A tyrosine on one of the target's helices marked the site, with a histidine beside it and a pair of glutamates a turn away. The site also took in a group of hydrophobic side chains, a short arginine-bearing segment and a polar loop. The target was a dienelactone hydrolase domain-containing protein from Bacillales, and its partner was a helical minibinder of 64 residues. All structures and binding effects described here were computed, not measured, and may be mistaken.

Target sequence: MELKQNVEKCVILLHEIYGINQHIRYYADYFFQNGYDVYIPNLLGKDVPYSYENEEVAYHNFSQNIGFDTVLQQTKKLIRNVEQSYNQIQIVGFSIGATVGWLCSDEPSIQKVIGFYGSRIRQYIEIEPKAEVILLYGDKEKSFEPKELKKVLEQKSNVFIEIVEAEHGFADPFSSKYQEEITKQIIERYLL

Starting binder: MKTIKEFFFDYIKDNDDKESRKFLKFAREQYDGRPSDDVKENADFVKTLSDSEFFIAMRDFFPL

Here is the predicted structure of the unmutated complex.
């Protein structure tokens, strides 16, 4: 999916296990209205996104049939295809998309990466970002401590982690976990 | 089609790793409150979980 308006800056939006849904379209419209061309690779290769009630099926499909290596190579190919057309390329990703954004943060053509609740980033701490990286975590993660990840990753140049009082999915306006005021502050502070 | 629980138990038949052992202990603690250092005891309990209960534990321990 692409939204173009003849500008020299773009954002690559990386979706969750559900695919390109209203959540991702909300952020696509936000960036487009704020003067960005918008690129949304279909990381699932499916036209119809999973509903939130089908979370288990979506989780299983990503884990067993797709995986991070496949979606990372697809995203890197997109970066190669667009990097000559833009002088500013930003990546914004959510959940699996945040992890893919992190894995792309050492690409020389990327200026900024913003990752929301990229839980698997903790498995890729060896990445040395060239981009400015901002990672957002809720403090209610059950299987790891965001504070410990912050201590490790902020030793790297250009990496900043903000931990907020929220659950995984807090930046999604269509989720029951949505934290509107927290999300508005993050958007104002970091996304533009 | 195999459920996520069936895939997991098929995987651990041939693969003995720390993350699988930790997951079994985590899942038993979540639903029984009595995790064990004996992997087999934890696995035997976790096999009794419904597919939905298993998925919730899996998602909570291995979030994406």
């Amino acid at each position: 999916m692409e939204l173009k308006q003849n500008v020299e800056k773009c954002v690559i939006l990386l979706h969750e296990i559900y695919g390109i849904n209203q959540h991702i379209r909300y952020y696509a419209d936000y960036f487009f209205q704020n003067g960005y061309d918008v690129y949304i690779p279909n990381l699932l290769g499916k036209d119809v996104p999973y509903s939130y009630e089908n979370e288990e099926v979506a989780y299983h499909n990503f884990s067993q049939n797709i995986g991070f290596d496949t979606v990372l190579q697809q995203t890197k190919k997109l970066i190669r295809n667009v990097e000559q057309s833009y002088n500013q390329i930003q990546i914004v990703g959510f959940s699996i998309g945040a992890t893919v954004g992190w894995l792309c943060s050492d690409e020389p053509s990327i200026q900024k990466v913003i990752g929301f609740y990229g839980s698997r980033i903790r498995q890729y701490i060896e990445i040395e970002p060239k981009a400015e990286v901002i990672l957002l975590y809720g403090d209610k993660e059950k299987s790891f401590e965001p504070k410990e990840l912050k201590k490790v990753l902020e030793q790297k140049s250009n990496v900043f982690i903000e931990i907020v009082e929220a659950e995984h999915g807090f930046a999604d306006p269509f989720s029951s976990k949505y934290q509107e005021e927290i999300t508005k502050q993050i958007i104002e502070r970091y996304l533009l | 089609m195999k459920t996520i629980k069936e895939f997991f138990f098929d995987y651990i038949k041939d693969n003995d790793d720390k993350e699988s052992r930790k997951f079994l202990k985590f899942a038993r603690e979540q639903y029984d409150g009595r995790p064990s250092d004996d992997v087999k005891e934890n696995a035997d309990f976790v096999k009794t979980l419904s597919d939905s209960e298993f998925f919730i534990a899996m998602r909570d321990f291995f979030p994406l």

In the starting complex, the binder's fourth helix laid Phe55 and Met58 against that tyrosine, Tyr59, while its Arg59 and Asp60 formed salt bridges with target Glu55 and Lys142, respectively. The binder's tail hydrogen-bonded to target Arg120 and ended in Leu64, which lay among target Tyr59, Phe62, Phe68, Ile96 and Arg120. Each candidate was built on and compared with the reference, the best design up to that point.

Once Lys2→Ser, Met58→Phe and Leu64→His were introduced, the predicted interaction weakened. The candidate could not be placed reliably on the target, leaving its contacts unknown. A polar histidine may have suited the largely hydrophobic surroundings of binder Leu64 poorly, although the other edits could have contributed.

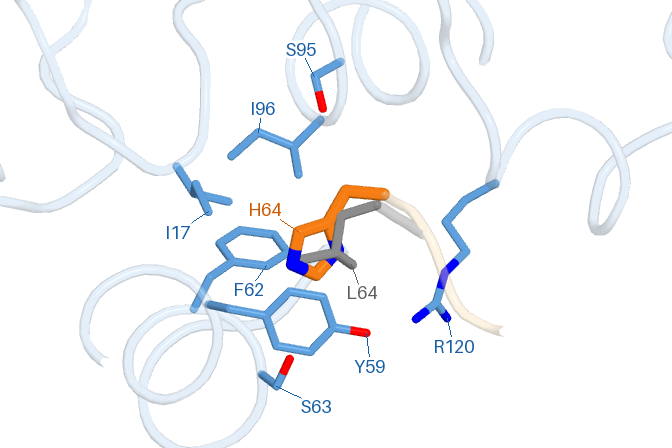
Leu64→His near target Tyr59, Phe62, Ile96 and Arg120, with the old side chain gray, the new one orange and target residues blue. The close-ups each come from a single predicted structure, whose polar contacts are dashed; the text counts only contacts that most of the models share.

Phe55→Lys and Pro63→Thr, placed in the reference, seemed unfavorable to modelled binding, and no dependable arrangement emerged. Binder Phe55 had rested on target Glu55, Glu56 and Tyr59, and Pro63 on target Ser119 and Ser143. Lysine offered a complementary charge but no flat ring, and threonine may have loosened a tail that proline had restrained.

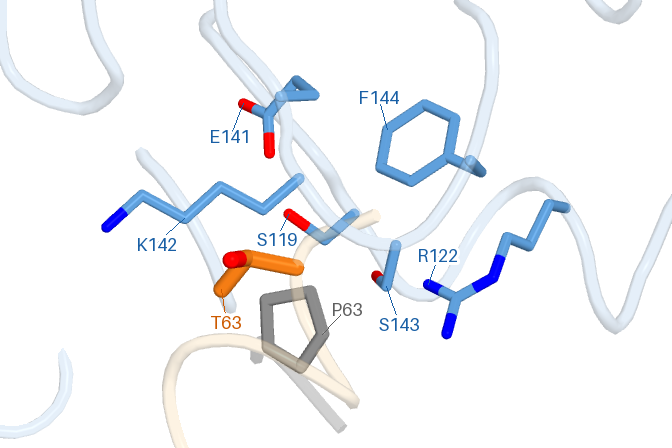
Pro63→Thr, laid onto the reference pose, near target Ser119, Lys142 and Ser143.

Compared with the reference, Met1→Glu, Arg28→Thr and Met58→Phe produced tighter predicted binding and were carried forward. Binder positions 1 and 28 made no lasting contact before or after, and Leu64 lost touch with target Phe68. The new phenylalanine lay against target Tyr59, as methionine had, and its rigid ring plausibly made a better partner for the tyrosine.

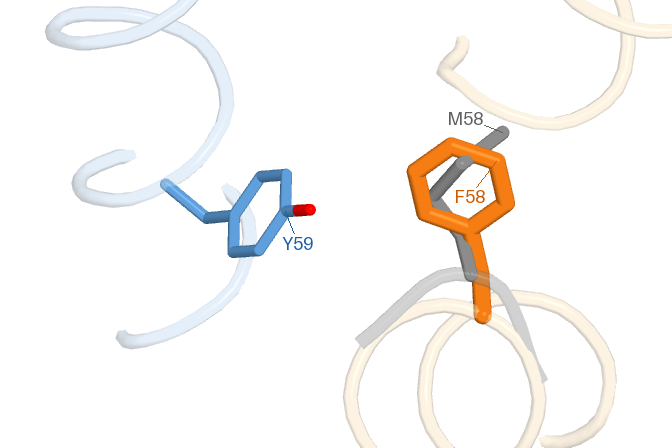
Met58→Phe beside target Tyr59.

For Ile4→Tyr, Phe7→Tyr and Arg59→Tyr, binding was expected to fall. Binder position 4 stayed against target Tyr59 and His60, but position 7 left the histidine, and position 59 gave up its salt bridge to lie against target Glu55 and Tyr59. Gains elsewhere, including a bridge from binder Glu19 to target Arg122, apparently did not compensate.

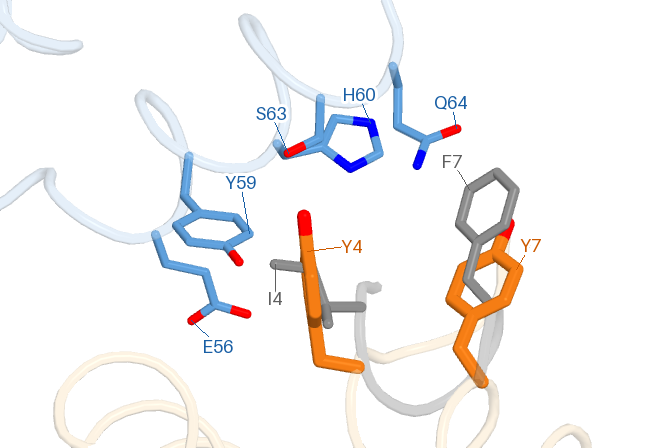
Ile4→Tyr and Phe7→Tyr near target Tyr59, His60 and Gln64.

With Phe26→Arg, Phe55→Asn and Leu64→Ile in place, the computed interaction weakened greatly, and the binder's position became uncertain. Its Phe26 had made no steady contact, so suspicion fell on the other edits. Asparagine removed a broad surface from beside target Tyr59, while isoleucine, branching closer to the backbone than leucine, may have fitted poorly by target Ile96.

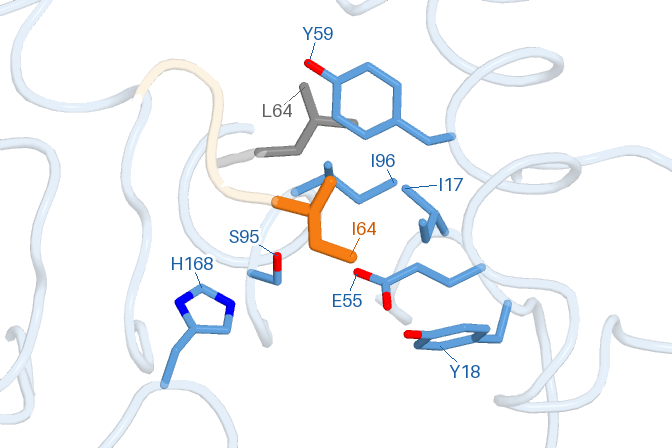
Leu64→Ile near target Ile17, Tyr59 and Ile96.

In the prediction, Phe55→Leu, Arg59→Leu and Phe61→Met appeared unfavorable to binding. Binder Leu55 reached only target Glu56, losing Glu55 and Tyr59. Binder Leu59 touched both of those but could form no salt bridge, and Met61 settled against target Ser143. Hydrophobic character alone seemed insufficient along this helix.

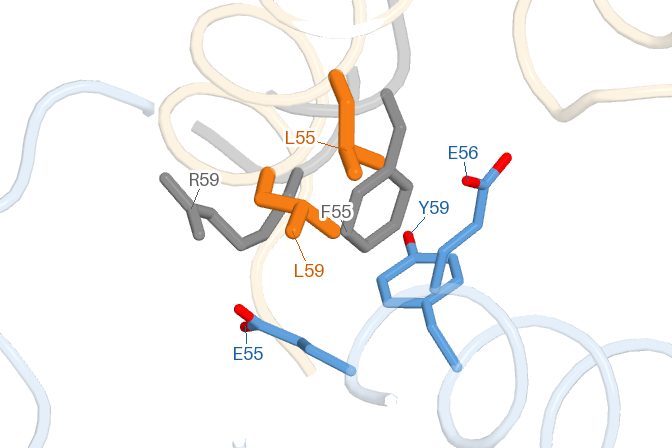
Arg59→Leu and Phe55→Leu near target Glu55, Glu56 and Tyr59.

Arg59→Leu with Pro63→Val produced far looser predicted binding than the reference, and no trustworthy complex. The edits removed both the charge that paired with target Glu55 and the proline ring beside target Ser119 and Ser143. A more flexible tail was again a possible cause, but the effects could not be separated.

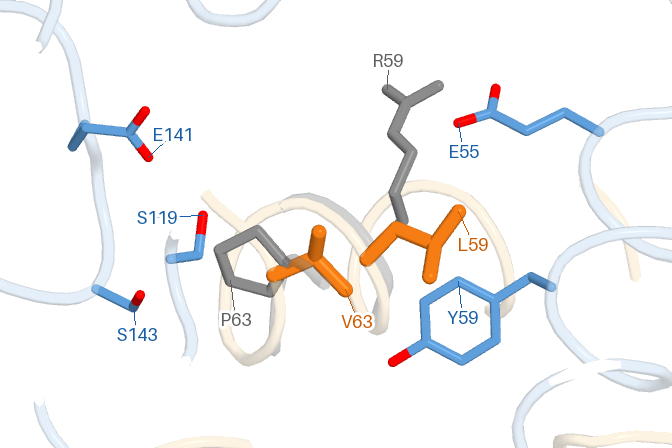
Pro63→Val and Arg59→Leu, laid onto the reference pose, near target Glu55, Tyr59, Ser119 and Ser143.

For Phe26→Tyr, Asp51→Glu and Arg59→Ala, the model expected binding to rise, and this candidate became the reference. Binder Tyr26 now met target Lys142, Ala59 sat against target Tyr59, and position 51 still only grazed target Glu56. Binder Glu1 and Glu19 also engaged target His60 and Arg122, respectively. The salt bridge to target Glu55 was thus dispensable in this combination, perhaps because contact had spread to the second helix and the N-terminus.

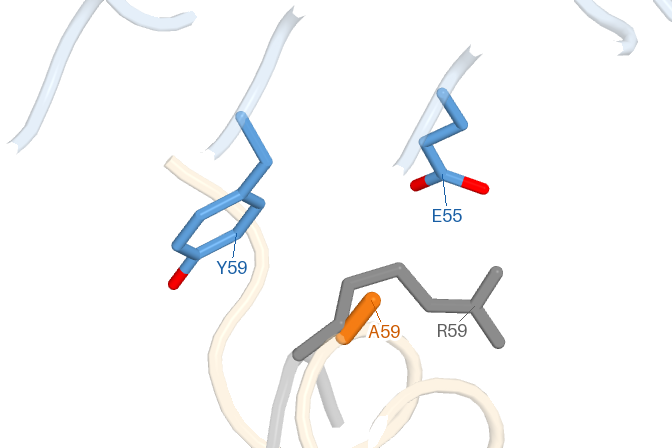
Arg59→Ala near target Glu55 and Tyr59.

Once Phe7→Leu, Lys40→Glu and Lys47→Glu were introduced, the predicted interaction strengthened, and the edits were kept. Leucine preserved the contact with target Gln64, and the backbone of binder Phe62 gained a hydrogen bond to target Arg120. Binder positions 40 and 47 remained out of steady contact, so any benefit from their reversed charges was presumably indirect.

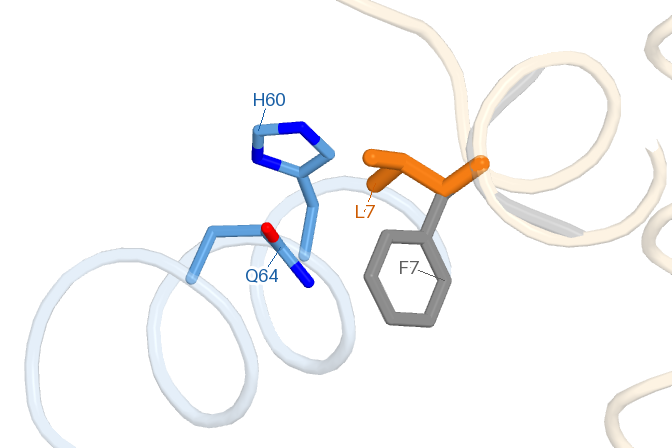
Phe7→Leu near target His60 and Gln64.

Phe9→Leu, Lys22→Arg and Arg34→Asn seemed favorable to computed binding and entered the reference. Only position 22 reached the target: where lysine had found no regular partner, arginine hydrogen-bonded to the backbone of target Lys142 and Ser143. Its broad guanidinium group probably suited the loop's carbonyls. Binder Phe61 also gained a backbone-to-backbone hydrogen bond with target Ser143.

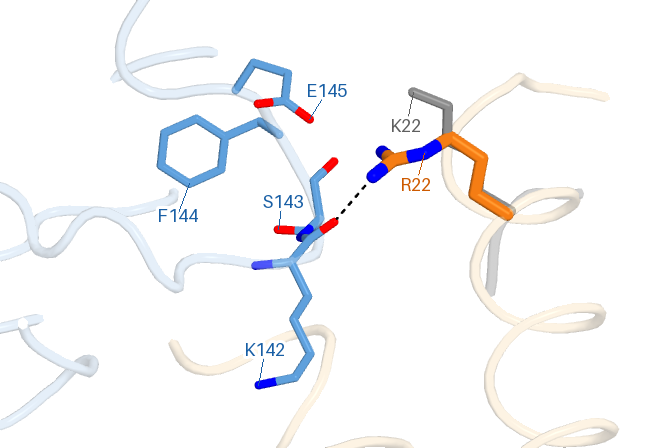
Lys22→Arg near target Lys142, Ser143, Phe144 and Glu145.

Set against the reference, Glu19→Gln and Phe55→Tyr gave much looser modelled binding. Glutamine traded the salt bridge with target Arg122 for a hydrogen bond to the backbone of target Ser143. Tyrosine kept the ring's contacts and added hydrogen bonding to target Glu55, but the binder's tail lost bonds to target Ser119 and Arg120. The new polar contacts apparently counted for less than the old.

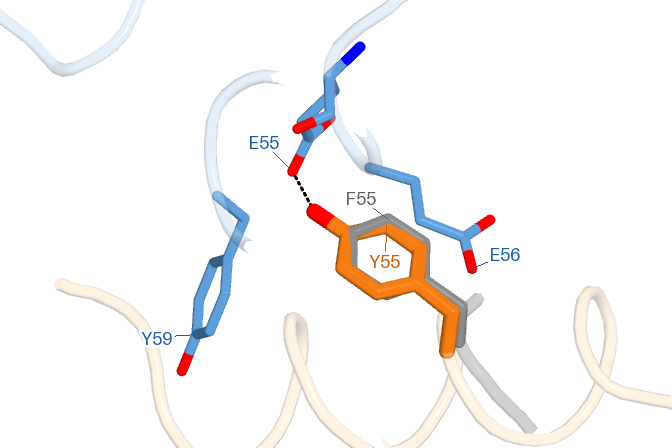
Phe55→Tyr near target Glu55, Glu56 and Tyr59.

For Tyr26→Met, Ala59→Lys and Phe61→Leu, binding was expected to fall sharply. Lysine restored a salt bridge to target Glu55, but methionine let go of target Lys142, and leucine lost both packing and backbone hydrogen bonding at target Ser143. This suggested that the hold on the loop mattered more than pairing with the glutamate.

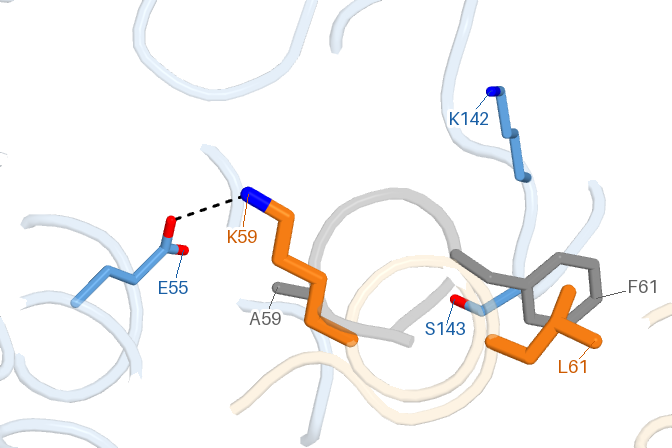
Phe61→Leu and Ala59→Lys near target Glu55, Lys142 and Ser143.

After Arg22→Ser, Phe55→Arg and Phe62→Val were introduced, the predicted interaction weakened severely, and no convincing placement remained. Serine was probably too short to reach the target's loop as arginine had. The other edits removed aromatic residues that had lain against target Tyr59 and Ser143, so several parts of the interface changed at once.

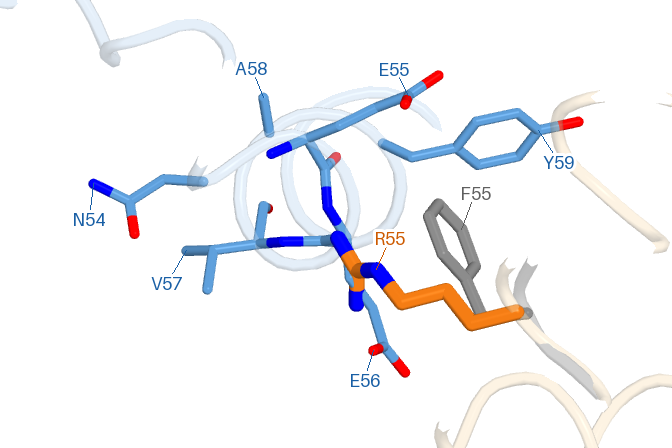
Phe55→Arg, laid onto the reference pose, near target Glu55, Glu56 and Tyr59.

Lys2→Leu, Glu19→Arg and Arg22→Trp seemed largely inconsequential for predicted binding, and the reference stood. Binder position 2 kept its bond to target His60, made through the backbone. Binder Arg19 bonded to the backbone of target Ser143 but faced a like charge in target Arg122, and the tryptophan only brushed the loop. The contacts did not explain why losing the earlier pairings cost so little.

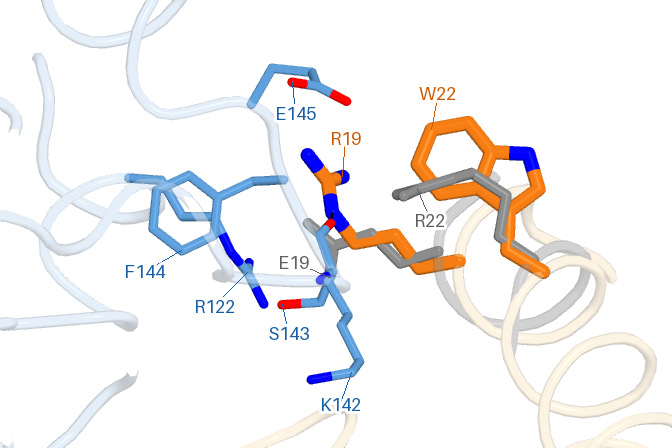
Glu19→Arg and Arg22→Trp near target Arg122, Lys142 and Ser143.

Relative to the reference, Lys18→Asp and Gln30→Glu produced tighter computed binding and were retained. Neither position on the binder's second helix touched the target consistently, before or after, although binder Ile4 regained contact with target Tyr59. Long-range electrostatics or a small shift in seating might have been responsible.

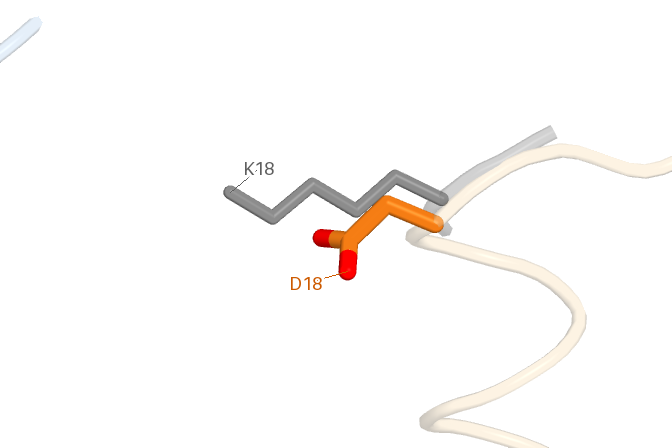
Lys18→Asp, with no target residue close enough to be drawn.

For Thr3→Tyr, Phe62→Val and Leu64→Met, the model expected a steep fall in binding. Binder position 3 remained peripheral. Valine kept the backbone bond to target Tyr59 but lost that to Arg120, along with the packing on Ser143. Methionine stayed among target Ile17, Tyr59, Phe62 and Ile96 and gained a backbone bond to Ser95, yet it too left Arg120. The tail's separation from that arginine was a plausible cause.

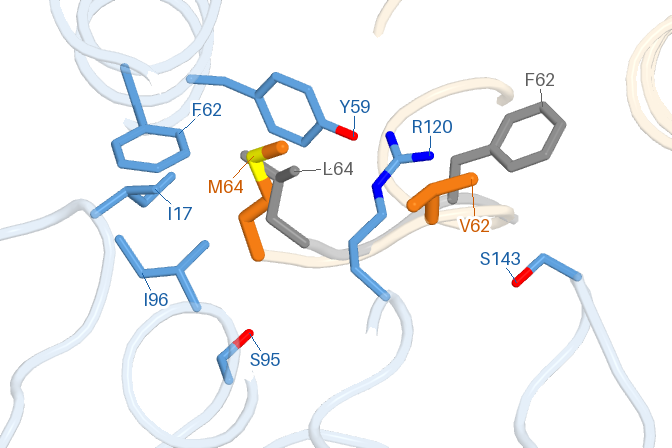
Leu64→Met and Phe62→Val near target Tyr59, Ile96, Arg120 and Ser143.

Once Phe55→Tyr, Asp60→Lys and Leu64→Phe were introduced, the modelled interaction weakened greatly. Tyrosine lost contact with target Glu55, and lysine replaced the salt bridge to target Lys142 with a glancing approach between like charges. Phenylalanine reached further, to target Ser63 and Phe68, and bonded to the backbone of Ser119, but these additions did not rescue the candidate.

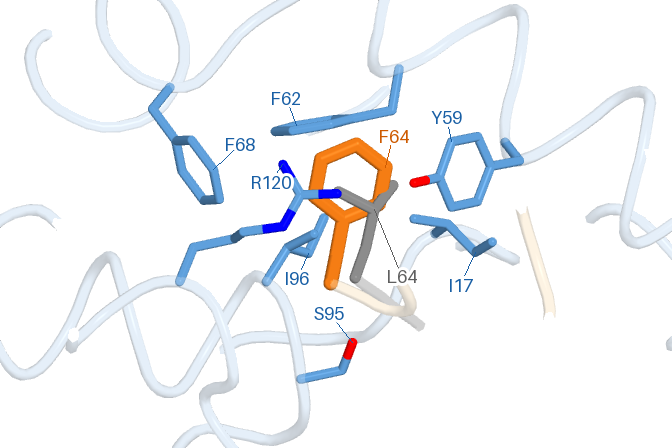
Leu64→Phe near target Tyr59, Phe62, Phe68, Ile96 and Arg120.

The best design overall was the reference completed by Lys18→Asp and Gln30→Glu, predicted to bind far better than the start, with a confidently modelled interface. It also carried Met1→Glu, Phe7→Leu, Phe9→Leu, Lys22→Arg, Phe26→Tyr, Arg28→Thr, Arg34→Asn, Lys40→Glu, Lys47→Glu, Asp51→Glu, Met58→Phe and Arg59→Ala.

Final binder: EKTIKELFLDYIKDNDDDESRRFLKYATEEYDGNPSDDVEENADFVETLSESEFFIAFADFFPL

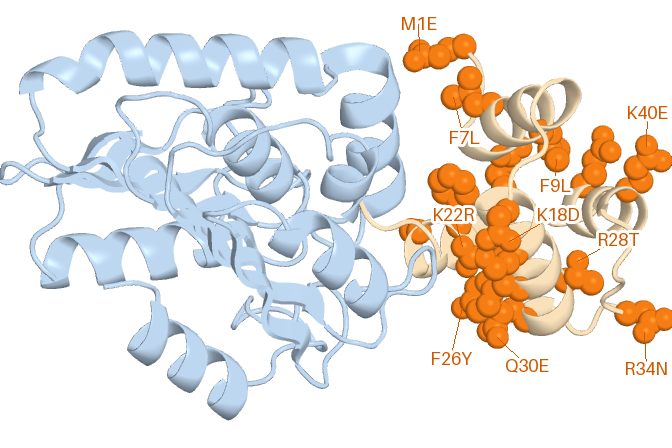
The whole final complex, with the target pale blue, the binder pale orange and side chains that differ from the start as orange spheres.

Because the edits came in groups, the preference at any single position remained an inference. Around target Tyr59, the predictions favored phenylalanines at binder positions 55 and 58, with a small alanine at 59. At the target's Lys142 and Ser143, they favored the binder's acidic Asp60, aromatic Tyr26 and Phe61, and hydrogen-bonding Arg22. Binder Glu19 complemented target Arg122, though it and Arg22 could be replaced together at little predicted cost. In the binder's tail, the preference was for aromatic Phe62, rigid Pro63 and Leu64 seated among the target's hydrophobic residues.

Every accepted candidate also made the binder more negative, mostly away from the interface, although that shift alone did not ensure a predicted gain. The predictions argued against reversing the charge of binder Asp60, shrinking its Phe61 or Phe62, or replacing its Phe55, Pro63 or Leu64, where even close chemical relatives appeared only in candidates expected to bind more weakly.